Mutating a nanobody against 3-hydroxyacyl-CoA dehydrogenase

The target was 3-hydroxyacyl-CoA dehydrogenase from an Actinomycetota bacterium.

Target sequence: MQRDIFQEDFEDFENLPDATEQLKFIAPAVVEVLAGVRTVEQLSPMLSENIYLKLRDRAARAAKSRADSGSRIERPNLVVRNLHQESNKPGVIQSVVLLSSSIRTRAVAIRLESRNRRWLATAVSIL

Starting nanobody, numbered sequentially along the chain: QVQLVESGGGLVQAGDSLRLSCAASGRTSSISLYAWFRQAPGKEREFVAAIWRSSGNAYYADSVRGRFTISKDNAKNTVNLRMNSLKSEDTAIYYCAALGFKGEDDDDDDDAYIYWGQGTQVTVSS

The two are predicted to dock like this:
């Protein structure tokens, strides 16, 4: 099976899923993972290995911090307000997703790269 | 490295206008997005406004839309926040931020690179 050839076909860009819908899912989901109400495994098909491992480790540290301070796990009730994206080359999207809750607006920066006819997050930062 | 220096903060009365500036220096070519954040006492830091460095497209938090305007000057590597119709709830430390998705200092598949200024205090008395 010639996986690498089919996976690296430049025409895969025409068959990529909608990046906007994927960004609208990933951004609140990352915040929910750090808040302890979503497992990082629910995101792993959409993350590069490095980002998965870093998010898993950050979630573990956040859970320890909550335990040390006596904080409760609370669902953050996030709404995607805006999404802004740019693409300087095919197969790469840089984006900022604005999330609001009852008390503030947050931003999540996400870089998507196409791999194997899918978008994978290869950078994630909560701003 | 990128360095950010804010200026323009101060004490004003409700209804006044104020203009914040942020001067970026260093390897500014790696910056994709400039942003302003703010942090009021006892609250977490929150997004205010952002502008893409290349396109100039801007966006705003709902609480400031229509009152604040972000702008940039790429030749001078500055980003500005004009704040009109200020309210007491706008009182906060305002931080300039610069976001890059690849940088020479940390460029594997890691998180986006973000640089922060030291902040400038805005106090709105009513």
């Amino acid at each position: 099976m010639q996986r690498d050839i089919f996976q690296e076909d430049f025409e895969d860009f025409e068959n990529l899923p909608d990046a906007t819908e994927q960004l609208k899912f990933i951004a609140p989901a990352v915040v929910e993972v750090l808040a302890g109400v979503r497992t990082v495994e629910q995101l792993s098909p959409m993350l590069s290995e490095n980002i998965y491992l870093k998010l898993r480790d950050r979630a573990a540290r956040a859970a320890k911090s909550r335990a040390d301070s006596g904080s409760r796990i609370e669902r953050p009730n996030l709404v995607v307000r805006n999404l802004h994206q740019e693409s300087n080359k095919p197969g790469v999207i840089q984006s900022v997703v604005l999330l609001s809750s009852s008390i503030r607006t947050r931003a999540v920066a996400i870089r998507l790269e196409s791999r194997n006819r899918r978008w994978l997050a290869t950078a994630v930062s909560i701003l | 490295q990128v360095q950010l220096v804010e200026s323009g903060g101060g004490l004003v009365q409700a209804g006044d206008s104020l203009r914040l500036s942020c001067a970026a220096s260093g390897r500014t070519s790696s910056i994709s997005l400039y942003a302003w954040f703010r942090q009021a006492p006892g609250k977490e830091r929150e997004f205010v406004a952002a502008i893409w460095r290349s396109s100039g497209n801007a966006y705003y938090a709902d609480s400031v839309r229509g009152r604040f305007t972000i702008s940039k000057d790429n030749a001078k590597n500055t980003v500005n926040l004009r704040m009109n119709s200020l309210k007491s709830e706008d009182t906060a430390i305002y931080y300039c931020a610069a976001l890059g998705f690849k940088g020479e200092d940390d460029d594997d598949d890691d998180d986006a690179y973000i640089y922060w200024g030291q902040g400038t205090q805005v106090t709105v008395s009513s």

Every structure and every effect of a sequence change described here was inferred from computer predictions, not measured.

The first trial was Phe101Val, in the binder's third antigen-binding loop, CDR3. The phenylalanine ring lay against the target's Gln94, Ala109, Ile110 and Arg111. The mutant came out level with the starting design in the prediction. Valine made no lasting contact with the target, and the binder's Ser32 lost its hydrogen bond to Gln94, while binder Phe47 gained contact with target Ala107. The ring was apparently dispensable in this arrangement.

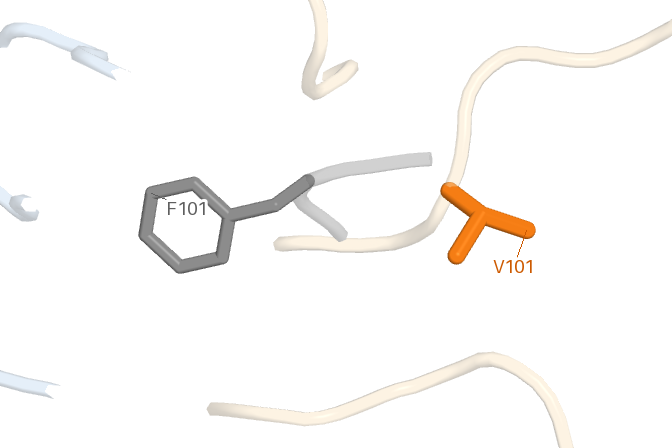
Phe101Val, with the old binder overlaid on the new pose, the old side chain gray and the new one orange; target residues, blue in close-ups, are too distant to appear here. Here and below, any dashes link polar atoms that lie close in one sampled model; the description keeps to bonds found in a majority of the models.

Leu99Met, also in CDR3, replaced a leucine that rested on the target's Ala109 and Leu127. The prediction hardly distinguished it from the start. Methionine touched the same residues, suggesting that a flexible, unbranched hydrophobic chain could cover this nonpolar patch about as well as a branched one.

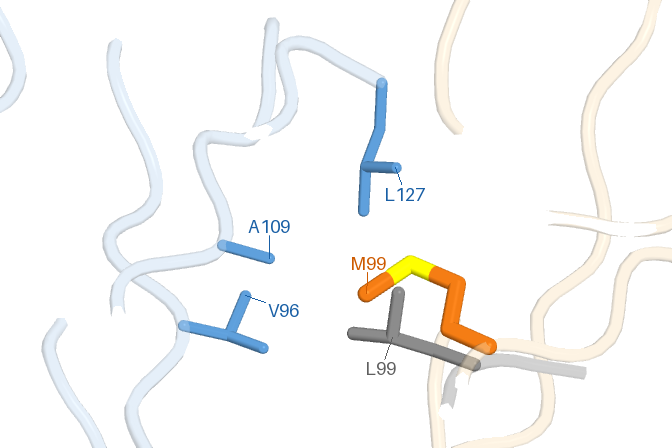
Leu99Met beside target residues Val96, Ala109 and Leu127.

Phe101Met exchanged the ring that met target Gln94, Ala109, Ile110 and Arg111 for a long, flexible side chain. It came out neither ahead nor behind. Methionine kept the packing against Gln94, Ala109 and Ile110 and formed a backbone hydrogen bond with Arg111. Elsewhere, binder Phe47 reached target Ala107, and binder Tyr59 hydrogen-bonded to target His84. New hydrogen bonds need not bring a net gain, since polar groups give up bonds to water to make them.

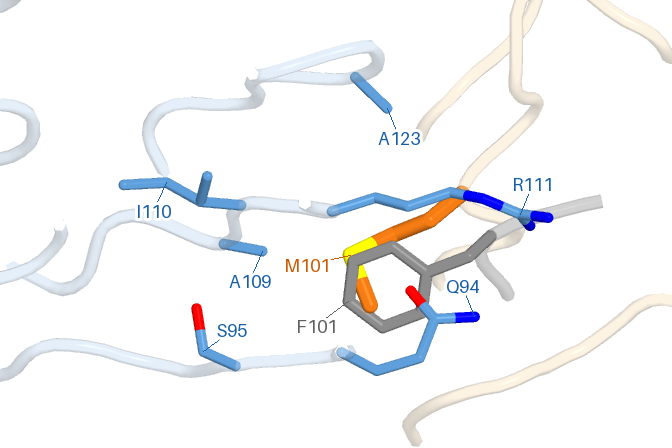
Phe101Met among target residues including Gln94, Ala109, Ile110 and Arg111.

Asp109Glu lengthened an acidic CDR3 side chain that sat against the target's Asn50. The result was about even with the starting design. Glu109 made a backbone hydrogen bond with target Lys54 instead, and binder Ile114 lost its contact with target Leu127. The gain and the losses may have offset one another.

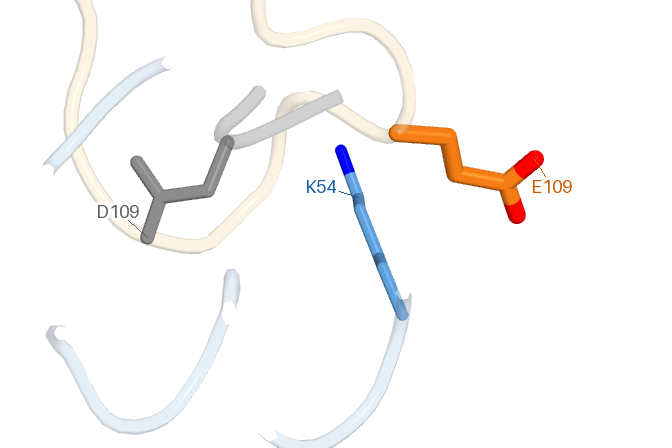
Asp109Glu near target Lys54, with the old binder overlaid on the new pose.

In CDR1, Ser32Gln altered a serine that hydrogen-bonded to the target's Gln94. This design also came out level. Glutamine bonded to the same partner, so the site seemed to accept either a short or a longer polar side chain.

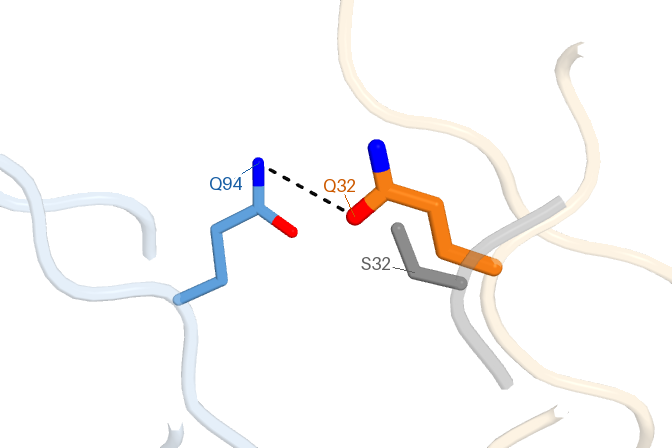
Ser32Gln with target Gln94.

Leu99Ile moved the branch point of the CDR3 side chain that touched target Ala109 and Leu127. In the prediction, it roughly tied with the start. Isoleucine kept Leu127 but no longer reached Ala109. Together with the methionine result, this suggested that the exact shape of the hydrophobic residue mattered little.

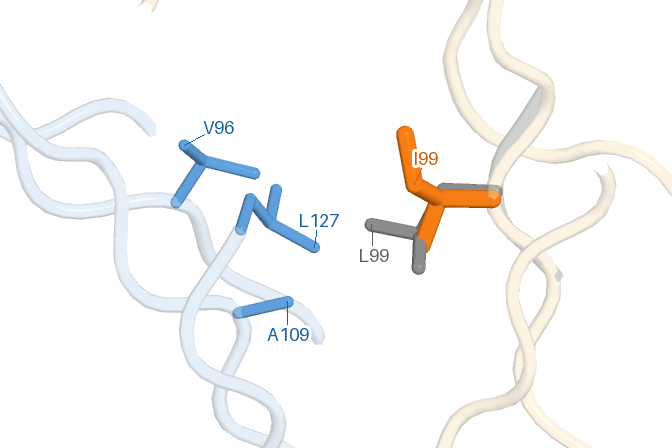
Leu99Ile with target Val96, Ala109 and Leu127.

Ile114Leu made the opposite swap further along CDR3, where isoleucine leaned on the target's Leu127. The design held even with the start. Leucine preserved that contact, as might be expected of a side chain of the same size and chemistry, although the hydrogen bond from binder Ser32 to target Gln94 disappeared.

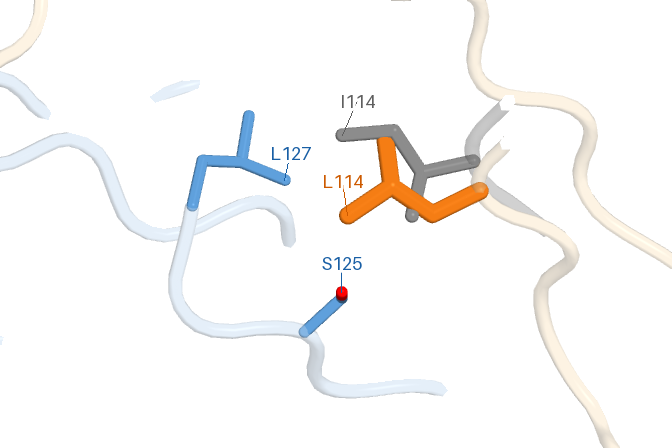
Ile114Leu next to target Ser125 and Leu127.

Asp109Gly removed the CDR3 side chain that lay against target Asn50. The prediction placed it alongside the starting design. Glycine only grazed Asn50, which implied that the aspartate's contact had contributed little.

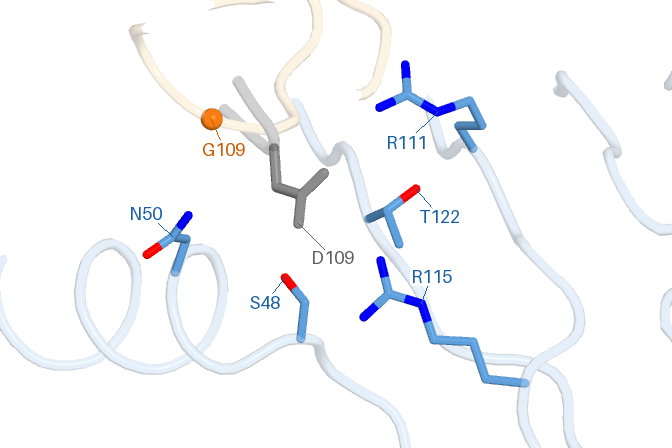
Asp109Gly with target Ser48, Asn50, Arg111, Arg115 and Thr122.

Asp111Leu put a hydrophobic residue in place of a CDR3 aspartate that brushed the target's Ile51, Ala123, Val124 and Ser125. It came out level. Leucine made only glancing contact with Ala123. A nonpolar side chain helps mainly when it becomes buried, and this one seemed to find nowhere to settle.

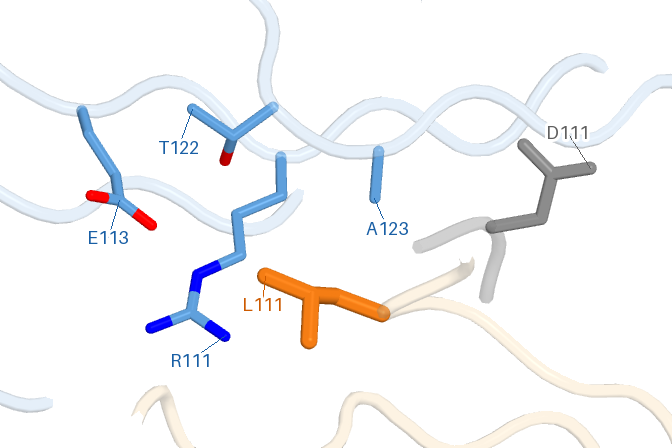
Asp111Leu with target Arg111, Glu113, Thr122 and Ala123, the old binder overlaid on the new pose.

Tyr59Ser removed a CDR2 ring that spread across the target's His84, Val96 and Leu98. The mutant kept pace with the starting nanobody, which remained the best design so far, with no mutation yet carried forward. Serine retained only the contact with His84. The contacts did not explain why losing the hydrophobic packing cost so little.

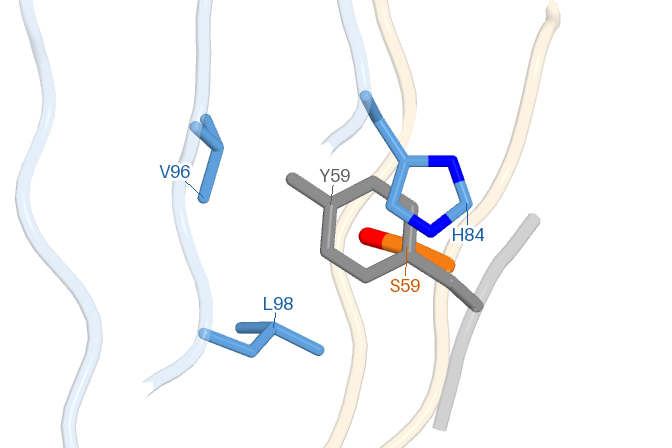
Tyr59Ser facing target His84, Val96 and Leu98.

The next trial combined Asp105Gly and Asp109Asn, both in the acidic stretch of CDR3. Asp105 had no persistent partner on the target, while Asp109 touched target Asn50. The pair came out ahead in the prediction, and both were carried forward in the new best design so far. Neither new residue held a contact with the target, so direct interactions did not explain the gain. Removing negative charges may have eased repulsion within the loop, or glycine may have allowed a different backbone shape. Neither mutation was tried alone, so neither could take the credit.

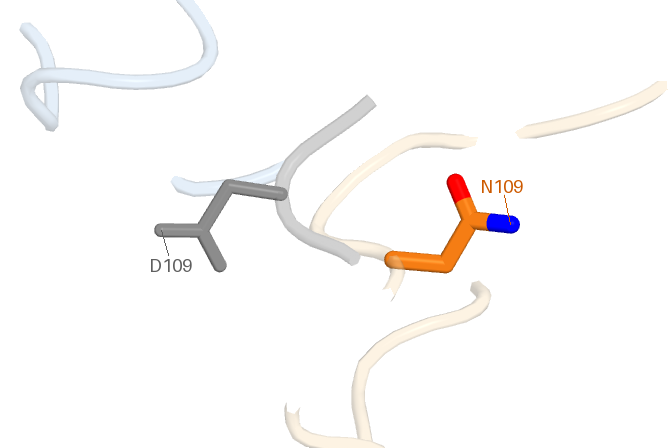
Asp109Asn, with the old binder overlaid on the new pose and no target residue near enough to draw.

Trp52His was made on that double mutant. The large CDR2 tryptophan covered the target's His84, Glu86, Gln94, Ser95 and Val96. This design came out far behind and was dropped. Histidine touched only His84, although binder Leu99 and Phe101 picked up contacts with target Leu127 and Ala123, respectively. The smaller, more polar ring probably gave up broad packing without opening a good alternative fit.

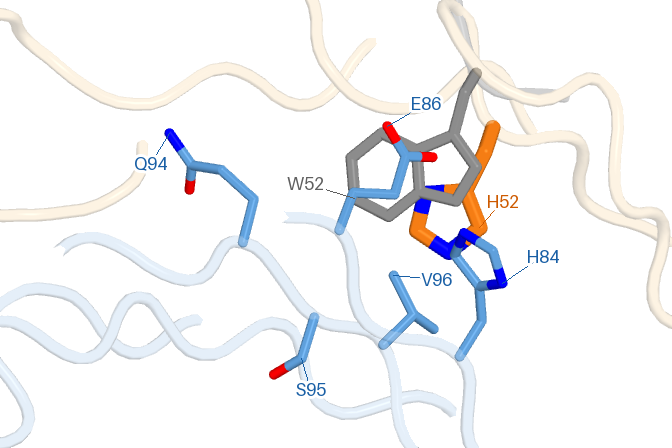
Trp52His with target His84, Glu86, Gln94, Ser95 and Val96.

Glu104Pro changed a CDR3 glutamate that just reached the target's Arg111. It fell behind the best design so far and was not kept. Proline had no lasting contact with the target. The loss of a weak attraction between opposite charges could have been responsible, as could the restriction that proline's ring places on a loop's backbone.

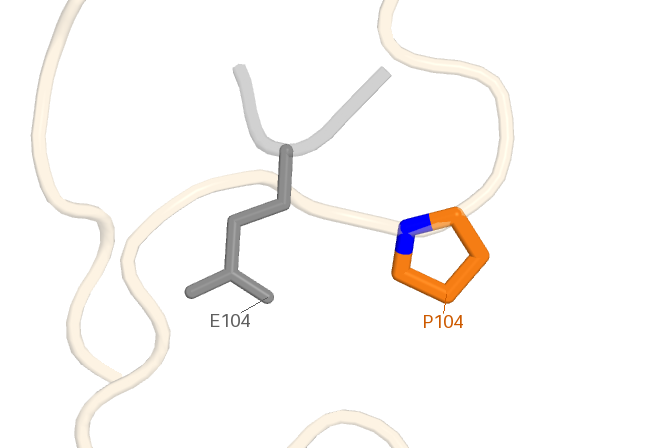
Glu104Pro, with the old binder overlaid on the new pose and no target residue within drawing range.

Trp52Ser put a small polar residue in place of the CDR2 tryptophan lying over target His84, Glu86, Gln94, Ser95 and Val96. The prediction put it far ahead, and it became the best design so far. Serine itself only skimmed His84, but the nanobody shifted on the target. Binder Leu33 now met target His84, while the framework residues Phe37 and Glu46 met target Ala107 and Arg104, respectively. Binder Ser55 lost its hydrogen bond to target Glu86, and binder Leu99 and Phe101 both left target Ala109.

One reading fitted all the residues tried here. Tryptophan supported the old pose but obstructed a more favorable one, histidine lost that support while perhaps remaining too bulky, and serine was small enough to let the binder resettle.

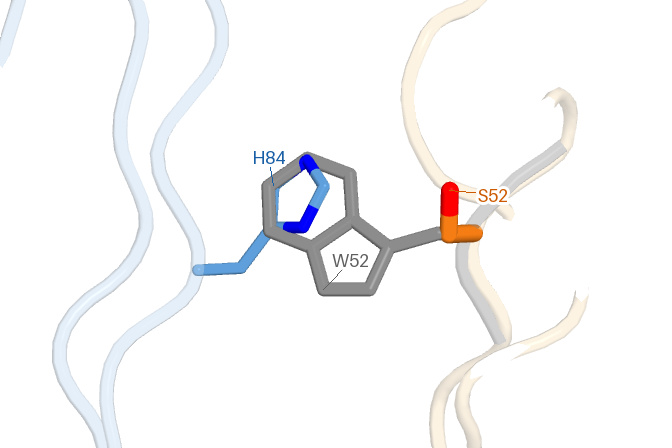
Trp52Ser near target His84, with the old binder overlaid on the new pose.

Ala58Thr changed a CDR2 alanine that had no regular contact with the target. It came out ahead and joined the mutations in the best design so far. Threonine did not engage the target either, leaving the gain unexplained by contacts. Its branched side chain favors an extended backbone and might have steadied the segment carrying the neighboring Tyr59.

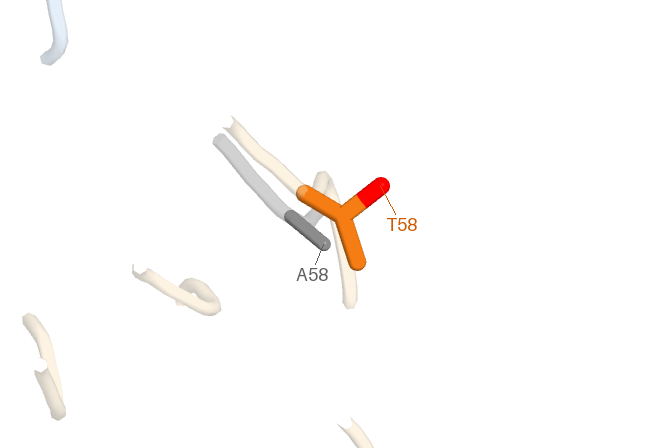
Ala58Thr, with no target residue close enough to show.

Phe101Asp introduced a charge at the CDR3 position whose ring, in the shifted pose, rested against target Glu86, Ser87, Asn88 and Gln94. The mutant came out behind in the prediction, so phenylalanine stayed. Aspartate made only faint contact with Gln94. Binder Asp108 gained a backbone hydrogen bond with target Lys54, and binder Tyr113 settled against target Arg111 and Ala123, but these evidently did not compensate. Lost packing and a negative charge near Glu86 were plausible causes. Valine and methionine had been tolerated, but both were uncharged and were tried before the pose moved.

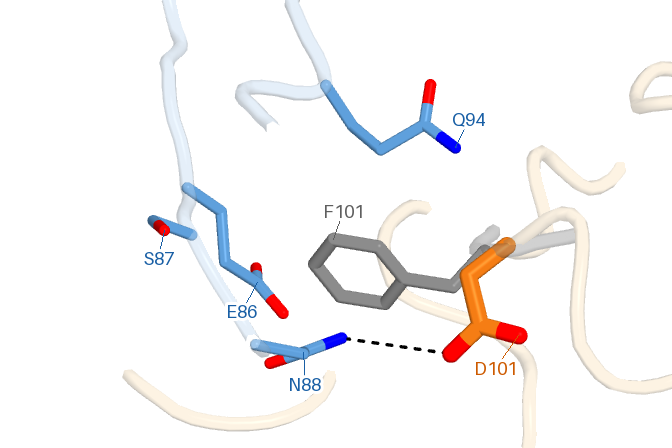
Phe101Asp with target Glu86, Ser87, Asn88 and Gln94.

The best design overall carried Trp52Ser, Ala58Thr, Asp105Gly and Asp109Asn. It came out far ahead of the starting nanobody, and its interface was predicted with confidence.

Final sequence: QVQLVESGGGLVQAGDSLRLSCAASGRTSSISLYAWFRQAPGKEREFVAAISRSSGNTYYADSVRGRFTISKDNAKNTVNLRMNSLKSEDTAIYYCAALGFKGEGDDDNDDAYIYWGQGTQVTVSS

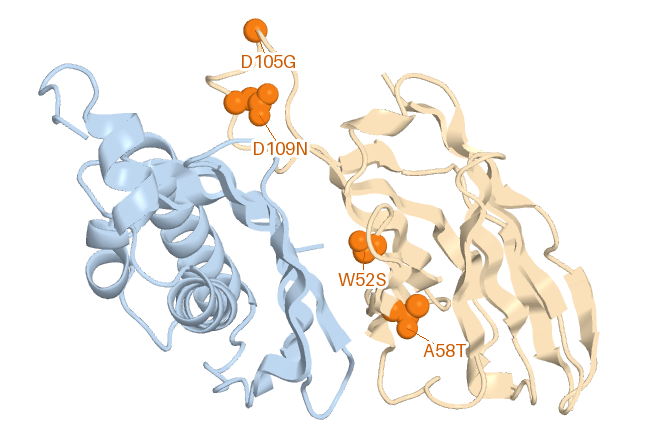
The whole final complex, with the target pale blue, the binder pale orange and the side chains that differ from the start as orange spheres.

The predictions favored a binder that covered the target's nonpolar strand surface with hydrophobic side chains from both loops and framework. Binder Leu33 and Leu99 lay on target Val96, Phe47 and Tyr59 on target Leu98, and Phe37 on target Ala107, while Phe37, Ile114 and Trp116 gathered around target Leu127. Binder Phe101 covered the more polar patch around target Glu86 and Gln94.

Polar contacts completed the favored interface. Binder Ser32 hydrogen-bonded to target His84 and Glu86, and backbone hydrogen bonds joined binder Gly100 and Ala112 to target Gln94, Arg45 to target Arg104, and Phe47 to target Thr105. The binder's acidic Asp62 and Asp110 formed salt bridges with target Arg81 and Lys54, respectively, although binder Arg65 also placed a like charge near Arg81. Most of these positions were never mutated, so their roles rested on the modelled structure alone.

Among the choices tested, the predictions favored a small serine at binder position 52, threonine at 58, and glycine at 105 together with asparagine at 109. They disfavored histidine at 52, proline at 104 and aspartate in place of the ring at 101. Conservative swaps at 32, 99 and 114 made little difference in the original pose. The favored mutations made little contact themselves, and probably helped by changing how the rest of the nanobody met the target.